Sequence changes in a minibinder against a putative transposase

The target is a putative transposase from Pirellulaceae.

Target sequence: MHHFLVTFTVPEELRSLLRSNQREGYAAIFACGSETIRDVGSATRSLKGCELGFFGVLHTWGRDPTVYHPHVHFVVPGGGVNKKLDRWQQTAENFLFDHGTACRVYKAKFADHLRELGLYDQVDASVWKKNGS

Starting binder sequence: FEFRFYRLSPAKAARLYSKAARYTDDEARAALEVLRSLADRRGIPLSALREAFRGPPSTIRIDADDLDID

Modelled complex:
């Protein structure tokens, strides 16, 4: 069964905010990533009507262990559960969902989470205009 | 904002399930086994699968900087 490694990060400009709000920030990275995978994955043609399950690993440091670089890796099966049809459905072996769509959805969800946390106003507006994919 | 994804080899995926199981409690480990079995279609009774799917399938968070995911 094919799986995908899906990685979400944040721009470097947000690292200090996350460093100062670690618990809430890490929860937001994970929640936004998981919500994005579920929303965009279930909209994928081969997974329409499906619910996805997966696991994620939150890392706080980069390949260089002195570099603060919070990010999440998700291990995502290329399939999901269709509860109405009571079956497992699979994607094509080399496709999960549209890359650009996933990036735009993740950015929007992350902004919404920061608003809920009261942290959005600490972020320079330019952050939301770049790093689209 | 950076987003990347790529396909995992079957061997790499199997190793990641095994590694992840080492960093979880019994409840999360059981959820990982259900997920792995769905992906593998291995030996889990239909009733056990239905229990796992009464809500959304599991999304399991693992906080382990030393879990090598690359």
């Amino acid at each position: 069964m094919h799986h995908f490694l899906v990685t979400f990060t944040v721009p470097e400009e947000l690292r200090s905010l996350l460093r100062s709000n670690q618990r809430e920030g890490y929860a937001a990275i994970f929640a936004c990533g998981s919500e994005t995978i579920r929303d965009v994955g279930s909209a994928t043609r081969s997974l329409k009507g499906c619910e996805l399950g997966f696991f994620g690993v939150l890392h706080t440091w980069g390949r260089d262990p002195t570099v603060y670089h919070p990010h999440v890796h998700f291990v995502v099966p290329g399939g999901g559960v269709n509860k109405k049809l009571d079956r497992w459905q699979q994607t094509a072996e080399n496709f999960l969902f549209d890359h650009g769509t996933a990036c735009r959805v993740y950015k929007a969800k992350f902004a919404d989470h920061l608003r809920e946390l009261g942290l959005y106003d600490q972020v320079d507006a330019s952050v939301w205009k770049k790093n689209g994919s | 904002f950076e987003f990347r994804f790529y396909r995992l080899s079957p061997a790499k995926a199997a190793r990641l399930y095994s590694k992840a199981a080492r960093y979880t409690d019994d409840e999360a480990r059981a959820a990982l086994e259900v997920l792995r079995s769905l992906a593998d279609r291995r030996g889990i009774p239909l009733s056990a699968l239905r229990e796992a799917f009464r809500g959304p399938p599991s999304t399991i968070r693992i906080d382990a900087d030393d879990l090598d995911i690359d």

Each effect comes from comparing modelled interfaces, so structures and outcomes alike are computed rather than measured.

F1W+R4M+L16F+L35M, compared with the starting design, is predicted to reduce affinity sharply. Binder F1 originally sits among target P11, L14, Y106, K107, F110 and W128, while binder L35 rests on target G53 and F54. Tryptophan may be too large for the first site, but the mutant cannot be placed reliably and no single change can be blamed. The starting design remains the incumbent.

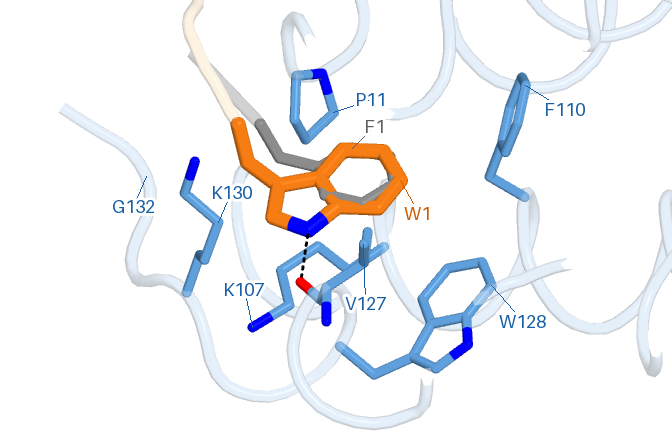
F1W near target P11, K107, F110 and W128, with the old side chain gray, the new one orange and target residues blue. Throughout, dashed lines are the polar contacts of just the one model drawn; a bond that most other predictions lack is treated as absent in the text.

The binding prediction for E2K+A13S+L32E+P57D is a large loss. In the incumbent, helical residues A13 and L32 lie against target H3 and F55, respectively. The mutant's position is uncertain, although a charged glutamate beside the ring of target F55 is a plausible cost.

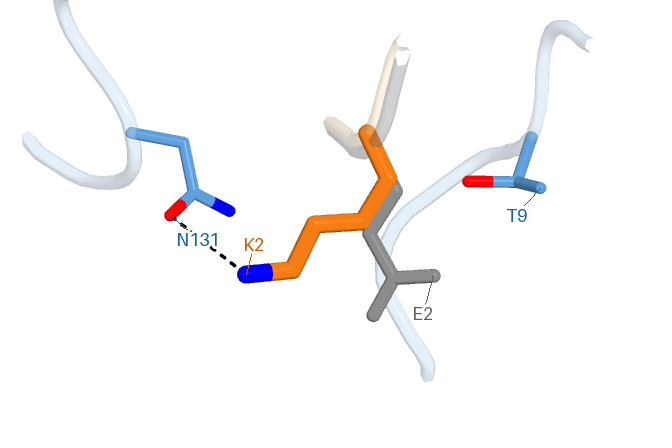
E2K beside target T9 and N131.

Modelling E2R+L38F+F53V+L67F suggests better binding. In the binder's first strand, R2 keeps the backbone hydrogen bonds to target T9 and adds packing against target T9 and S133. Binder F38 reaches target V81 as well as W88, perhaps compensating for the V81 contact lost through F53V. Binder F67 retains the leucine's contacts. The individual contributions are unresolved, and all four changes are carried forward.

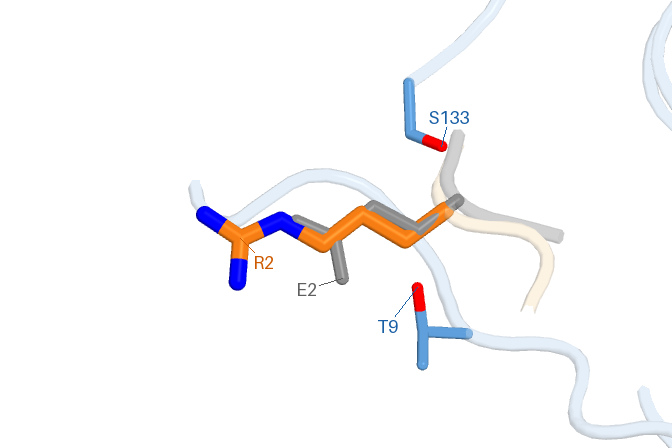
E2R beside target T9 and S133.

Introducing L16E+F38E+A64P+D70E greatly decreases predicted affinity. The incumbent's L16 touches target V75 and its F38 touches target V81 and W88, so both glutamates would face nonpolar surfaces. Proline may also distort the binder's second strand, where A64 makes a backbone hydrogen bond to target H59. No dependable complex emerges to test these explanations.

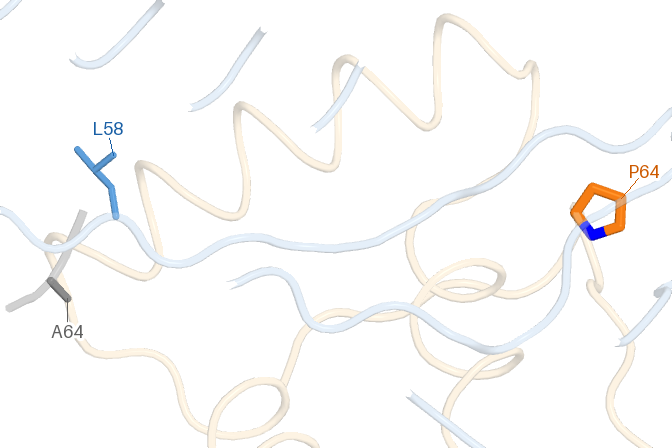
A64P near target L58, with the mutant laid onto the earlier design's pose.

I60L+A64S, compared with the incumbent, is predicted to reduce affinity. Both second-strand positions keep their contacts, but elsewhere the binder loses L35 packing on target F54, A39 packing on target P77 and the S58 backbone bond to target F54. A shift in how the binder sits may be responsible, since the local contacts do not explain the result.

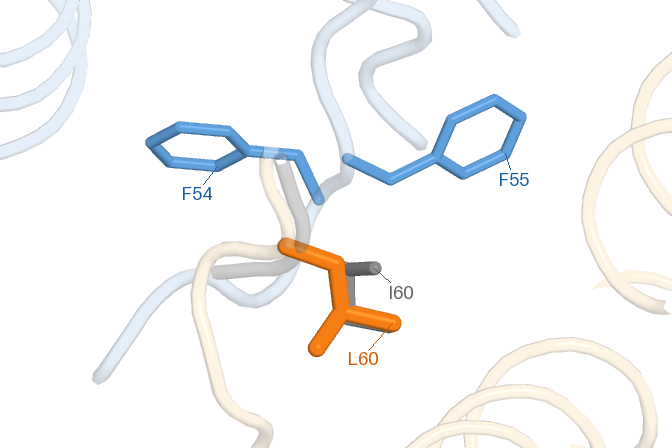
I60L beside target F54 and F55.

The computed result for F3V+T59P+I69L is a large loss of binding. In the incumbent, F3 covers target V6, F8, F97, H99, A102 and C103, T59 hydrogen-bonds to target R38, and I69 nestles against target L5, V57 and H73. Three separate sites change together, and without a reliable mutant structure their effects cannot be told apart.

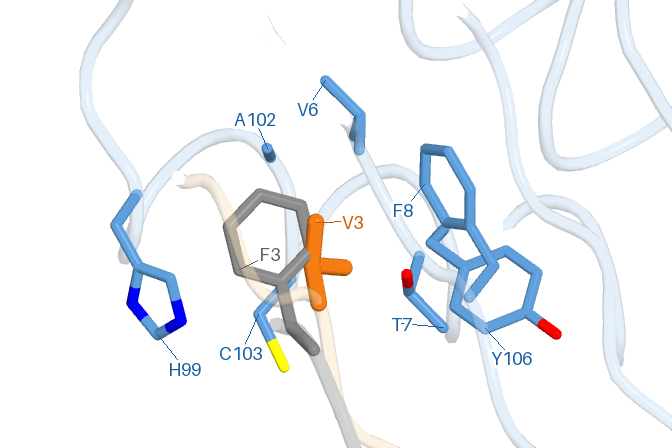
F3V among target V6, F8, H99, A102, C103 and Y106.

Modelling V53L+D63N+I69T suggests much poorer binding. Binder L53 gains contact with target V81, but N63 only grazes target L58, against which the aspartate packed. In the binder's terminal loop, T69 keeps target L5 and H73 but loses V57. The smaller, more polar threonine probably covers this patch less well, though its effect is not isolated.

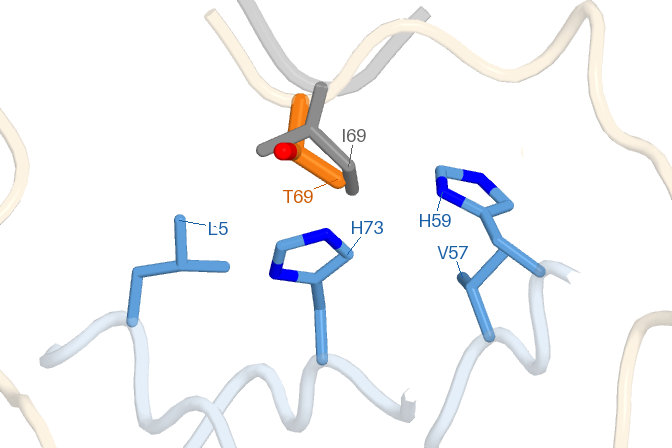
I69T among target L5, V57, H59 and H73.

Introducing R7I+D70N strongly decreases expected affinity. The incumbent has salt bridges from its R7 to target E93 and from its D70 to target R63. Neither neutral replacement can form such a pair, which may explain why the mutant finds no well-defined placement.

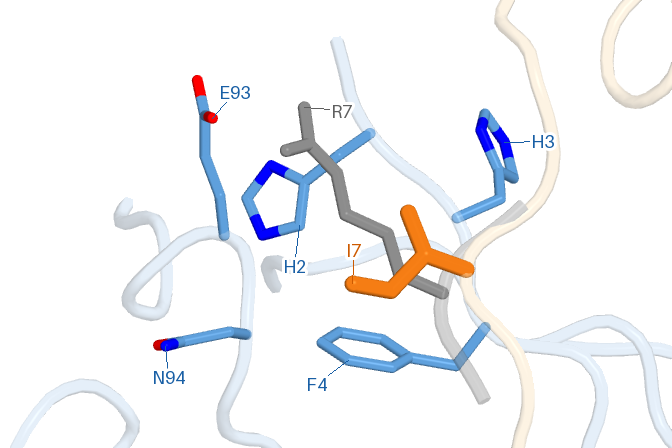
R7I near target H2, F4 and E93.

F3V+P57R, compared with the incumbent, is predicted to enhance affinity. Binder V3 gives up packing on target V6, F97 and H99, keeps F8, A102 and C103, and gains Y106 and a backbone hydrogen bond to H99. Valine favors strands and may seat this one better. Binder R57 loses the proline's contacts with target R38 and E51, while binder L49 newly meets target V81 and W88. Both changes are kept, which suggests that F3V alone did not cause the earlier loss.

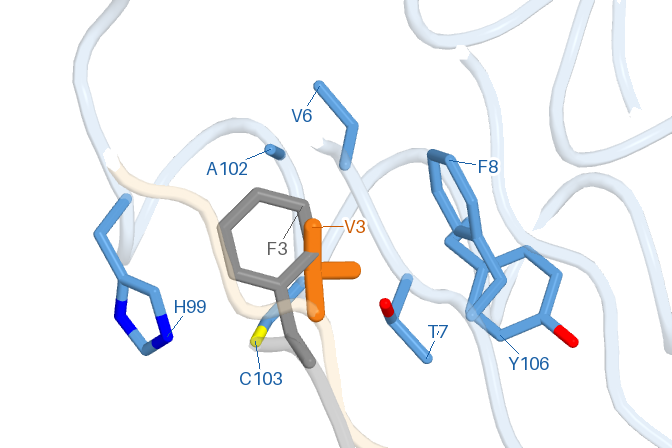
F3V beside target F8, H99, A102, C103 and Y106.

The binding prediction for F1H+V3T+R54F+I60Q is a large loss. Three changes put polar groups where the incumbent makes hydrophobic contacts: binder F1 with target L14, F110 and W128, binder V3 with target F8, and binder I60 with target F55. The fourth removes a positive charge beside target E51. Any could contribute, as the mutant's binding mode is unresolved.

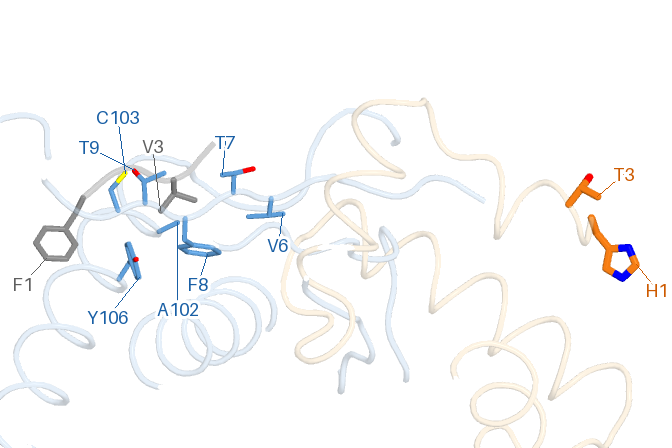
F1H+V3T near target F8, T9, C103 and Y106, with the mutant laid onto the earlier design's pose.

Modelling R4L+F67Y suggests much poorer binding. Binder L4 still pairs with the backbone of target T7, and binder Y67 still engages target V57 and H59. Contacts from binder F5 to target L96 and from binder R54 to target E51 disappear, but these hardly explain so large a drop.

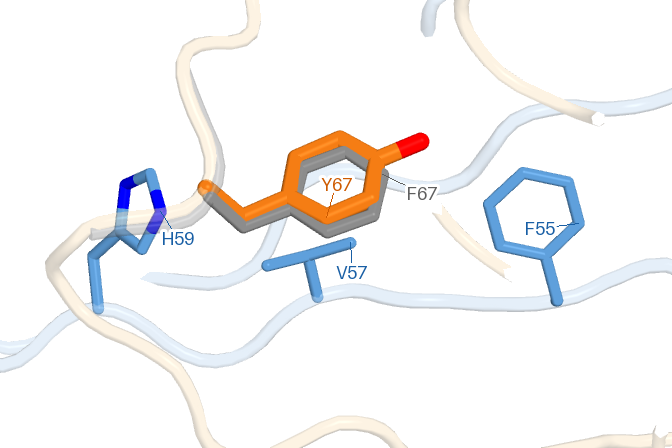
F67Y beside target F55, V57 and H59.

Introducing V3M+R7Y+Y17N+R54Y greatly lowers predicted affinity. R7Y removes the charge that pairs with target E93. Y17N removes a ring on the binder's first helix that lies against target H3 and F55 and hydrogen-bonds to H3. Both are plausible costs, but the modelled complex is too uncertain to confirm either.

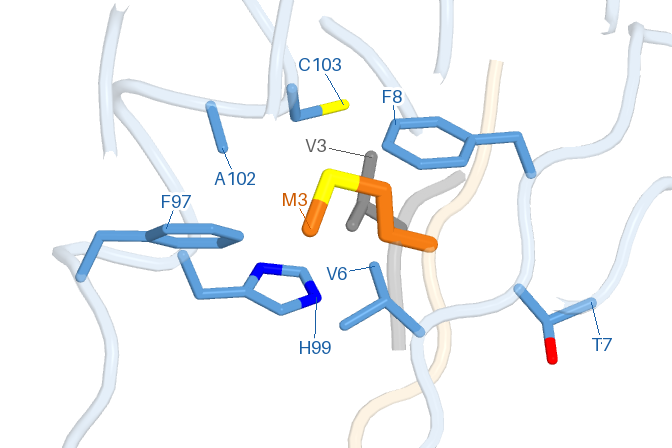
V3M among target V6, F8, F97, H99 and C103.

L8A+L32I+D65E, compared with the incumbent, is predicted to reduce affinity sharply. Binder A8 still holds target H3 but loses the leucine's packing on target F4, L5 and V75, probably leaving a gap. Binder I32 no longer rests steadily on target F55, and binder E65 loses the aspartate's hydrogen bonds to target T60. Each position gives something up, so the cost may be shared.

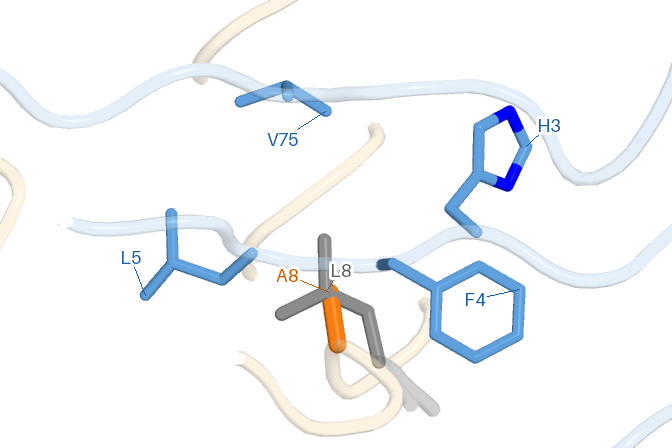
L8A beside target H3, F4, L5 and V75.

The computed result for R4E+L35I+R61K is a large loss of binding. Binder I35 loses target G53, and binder K61 loses target Y26 and F30, perhaps because lysine lacks the flat group with which arginine lies against aromatic rings. Binder E4 keeps its backbone bond to target T7. Methionine, leucine and glutamate at this position all accompany large losses, so arginine may matter in a way the contacts do not reveal.

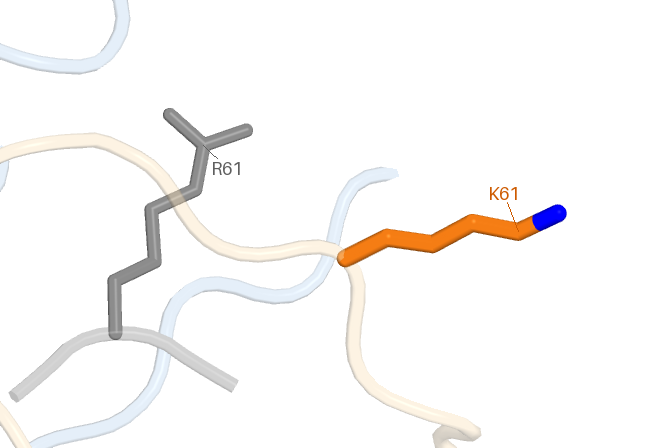
R61K, with the old binder laid onto the new pose and no target residue near enough to draw.

Modelling F38W+D65E suggests poorer binding. Binder W38 adds target G80 and V81 to the existing W88 contact. Binder E65 here preserves the hydrogen bonds to target T60 and also lies against target H59, T60 and W61. The contacts do not account for the decline, a reminder that more contact need not mean a better design.

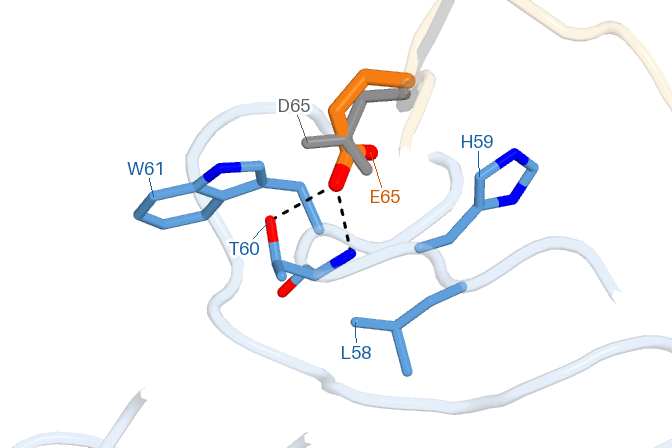
D65E beside target H59, T60 and W61.

Introducing Y6S+P56L+T59P increases predicted affinity. Binder L56, replacing a proline with no lasting contact, meets target G53 and makes a backbone hydrogen bond to target R38, while neighboring binder R57 now engages target R38 and E51. Binder P59 loses the threonine's hydrogen bond but stays on target F30 and F54, and may stiffen the loop. Binder S6 retains only backbone pairing with target L5. All three changes are kept. With F3V and T59P both now tolerated, I69L becomes the likeliest cause of the loss in their shared mutant, although the backgrounds differ.

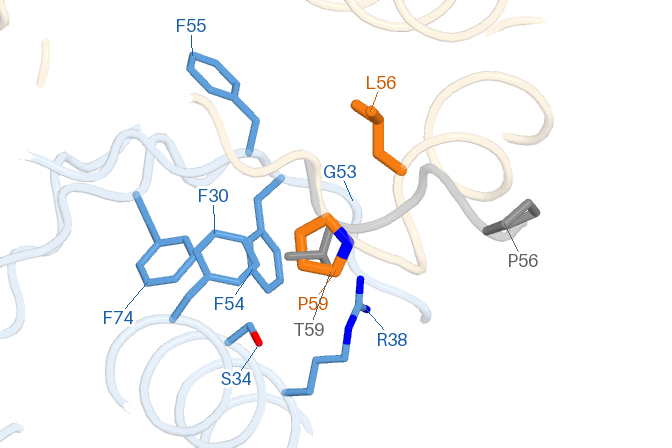
P56L+T59P near target F30, R38, G53 and F54.

F5S+I60L, compared with the incumbent, is predicted to enhance affinity. Binder S5 stays against target V6 and H99 and adds a hydrogen bond to H99, while binder V3 takes over the contact with target F97. A small hydroxyl side chain may suit the histidine better than a ring does. Binder L60 keeps the backbone bond to target G56 and regains packing on target F55. Both changes are kept, but because I60L also appears in a predicted loss, leucine is not established as better in itself.

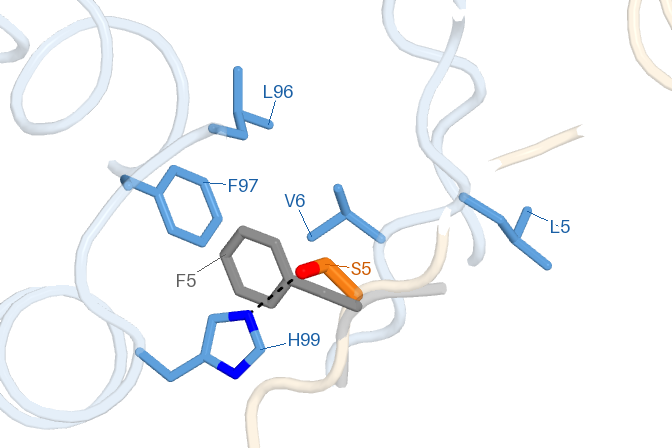
F5S beside target V6, F97 and H99.

This mutant is the best design overall, with a confidently modelled interface and far better predicted binding than the start. It carries E2R+F3V+F5S+Y6S+L38F+F53V+P56L+P57R+T59P+I60L+L67F.

Final binder sequence: FRVRSSRLSPAKAARLYSKAARYTDDEARAALEVLRSFADRRGIPLSALREAVRGLRSPLRIDADDFDID

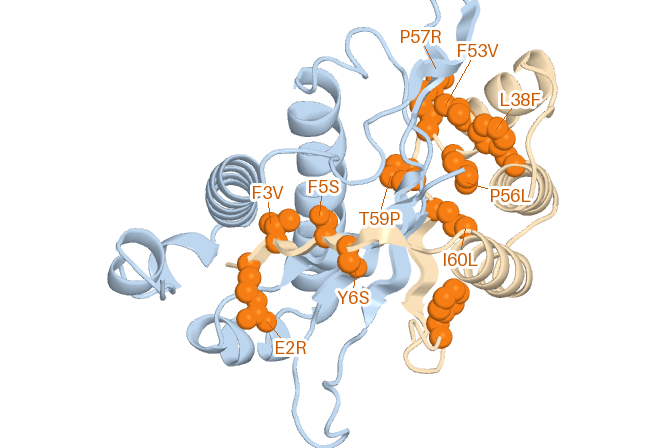
The final complex, with the target pale blue, the binder pale orange and side chains that differ from the start as orange spheres.

The predictions favor a binder that pairs two strands with the target's backbone, one along target H3 to T9 and another along target G56 to H59. Because every mutant combines changes, the preferences at single positions are inferences. At the binder's N-terminal end, they point to phenylalanine at 1, a compact hydrophobic residue at 3, a small hydrogen-bonding residue at 5 and leucine at 8. Arginine is favored at 2, 4 and 7, the last pairing with target E93.

Around the second strand, the predictions favor leucine at binder position 56, arginine at 57 and 61, proline at 59, aspartate at 63 and 65, and hydrophobic side chains at 60, 62, 67 and 69 to cover target F55 and V57. From the helices, binder Y17 and L32 also cover target F55, binder L16 meets target V75, and binder F38 meets target W88. The changes to avoid are those that put charged or polar groups into these hydrophobic contacts, remove salt bridges or shorten binder L8. Even conservative replacements of binder L32, L35, R61, D65 and I69 warrant caution, since each appears only in mutants predicted to bind more weakly.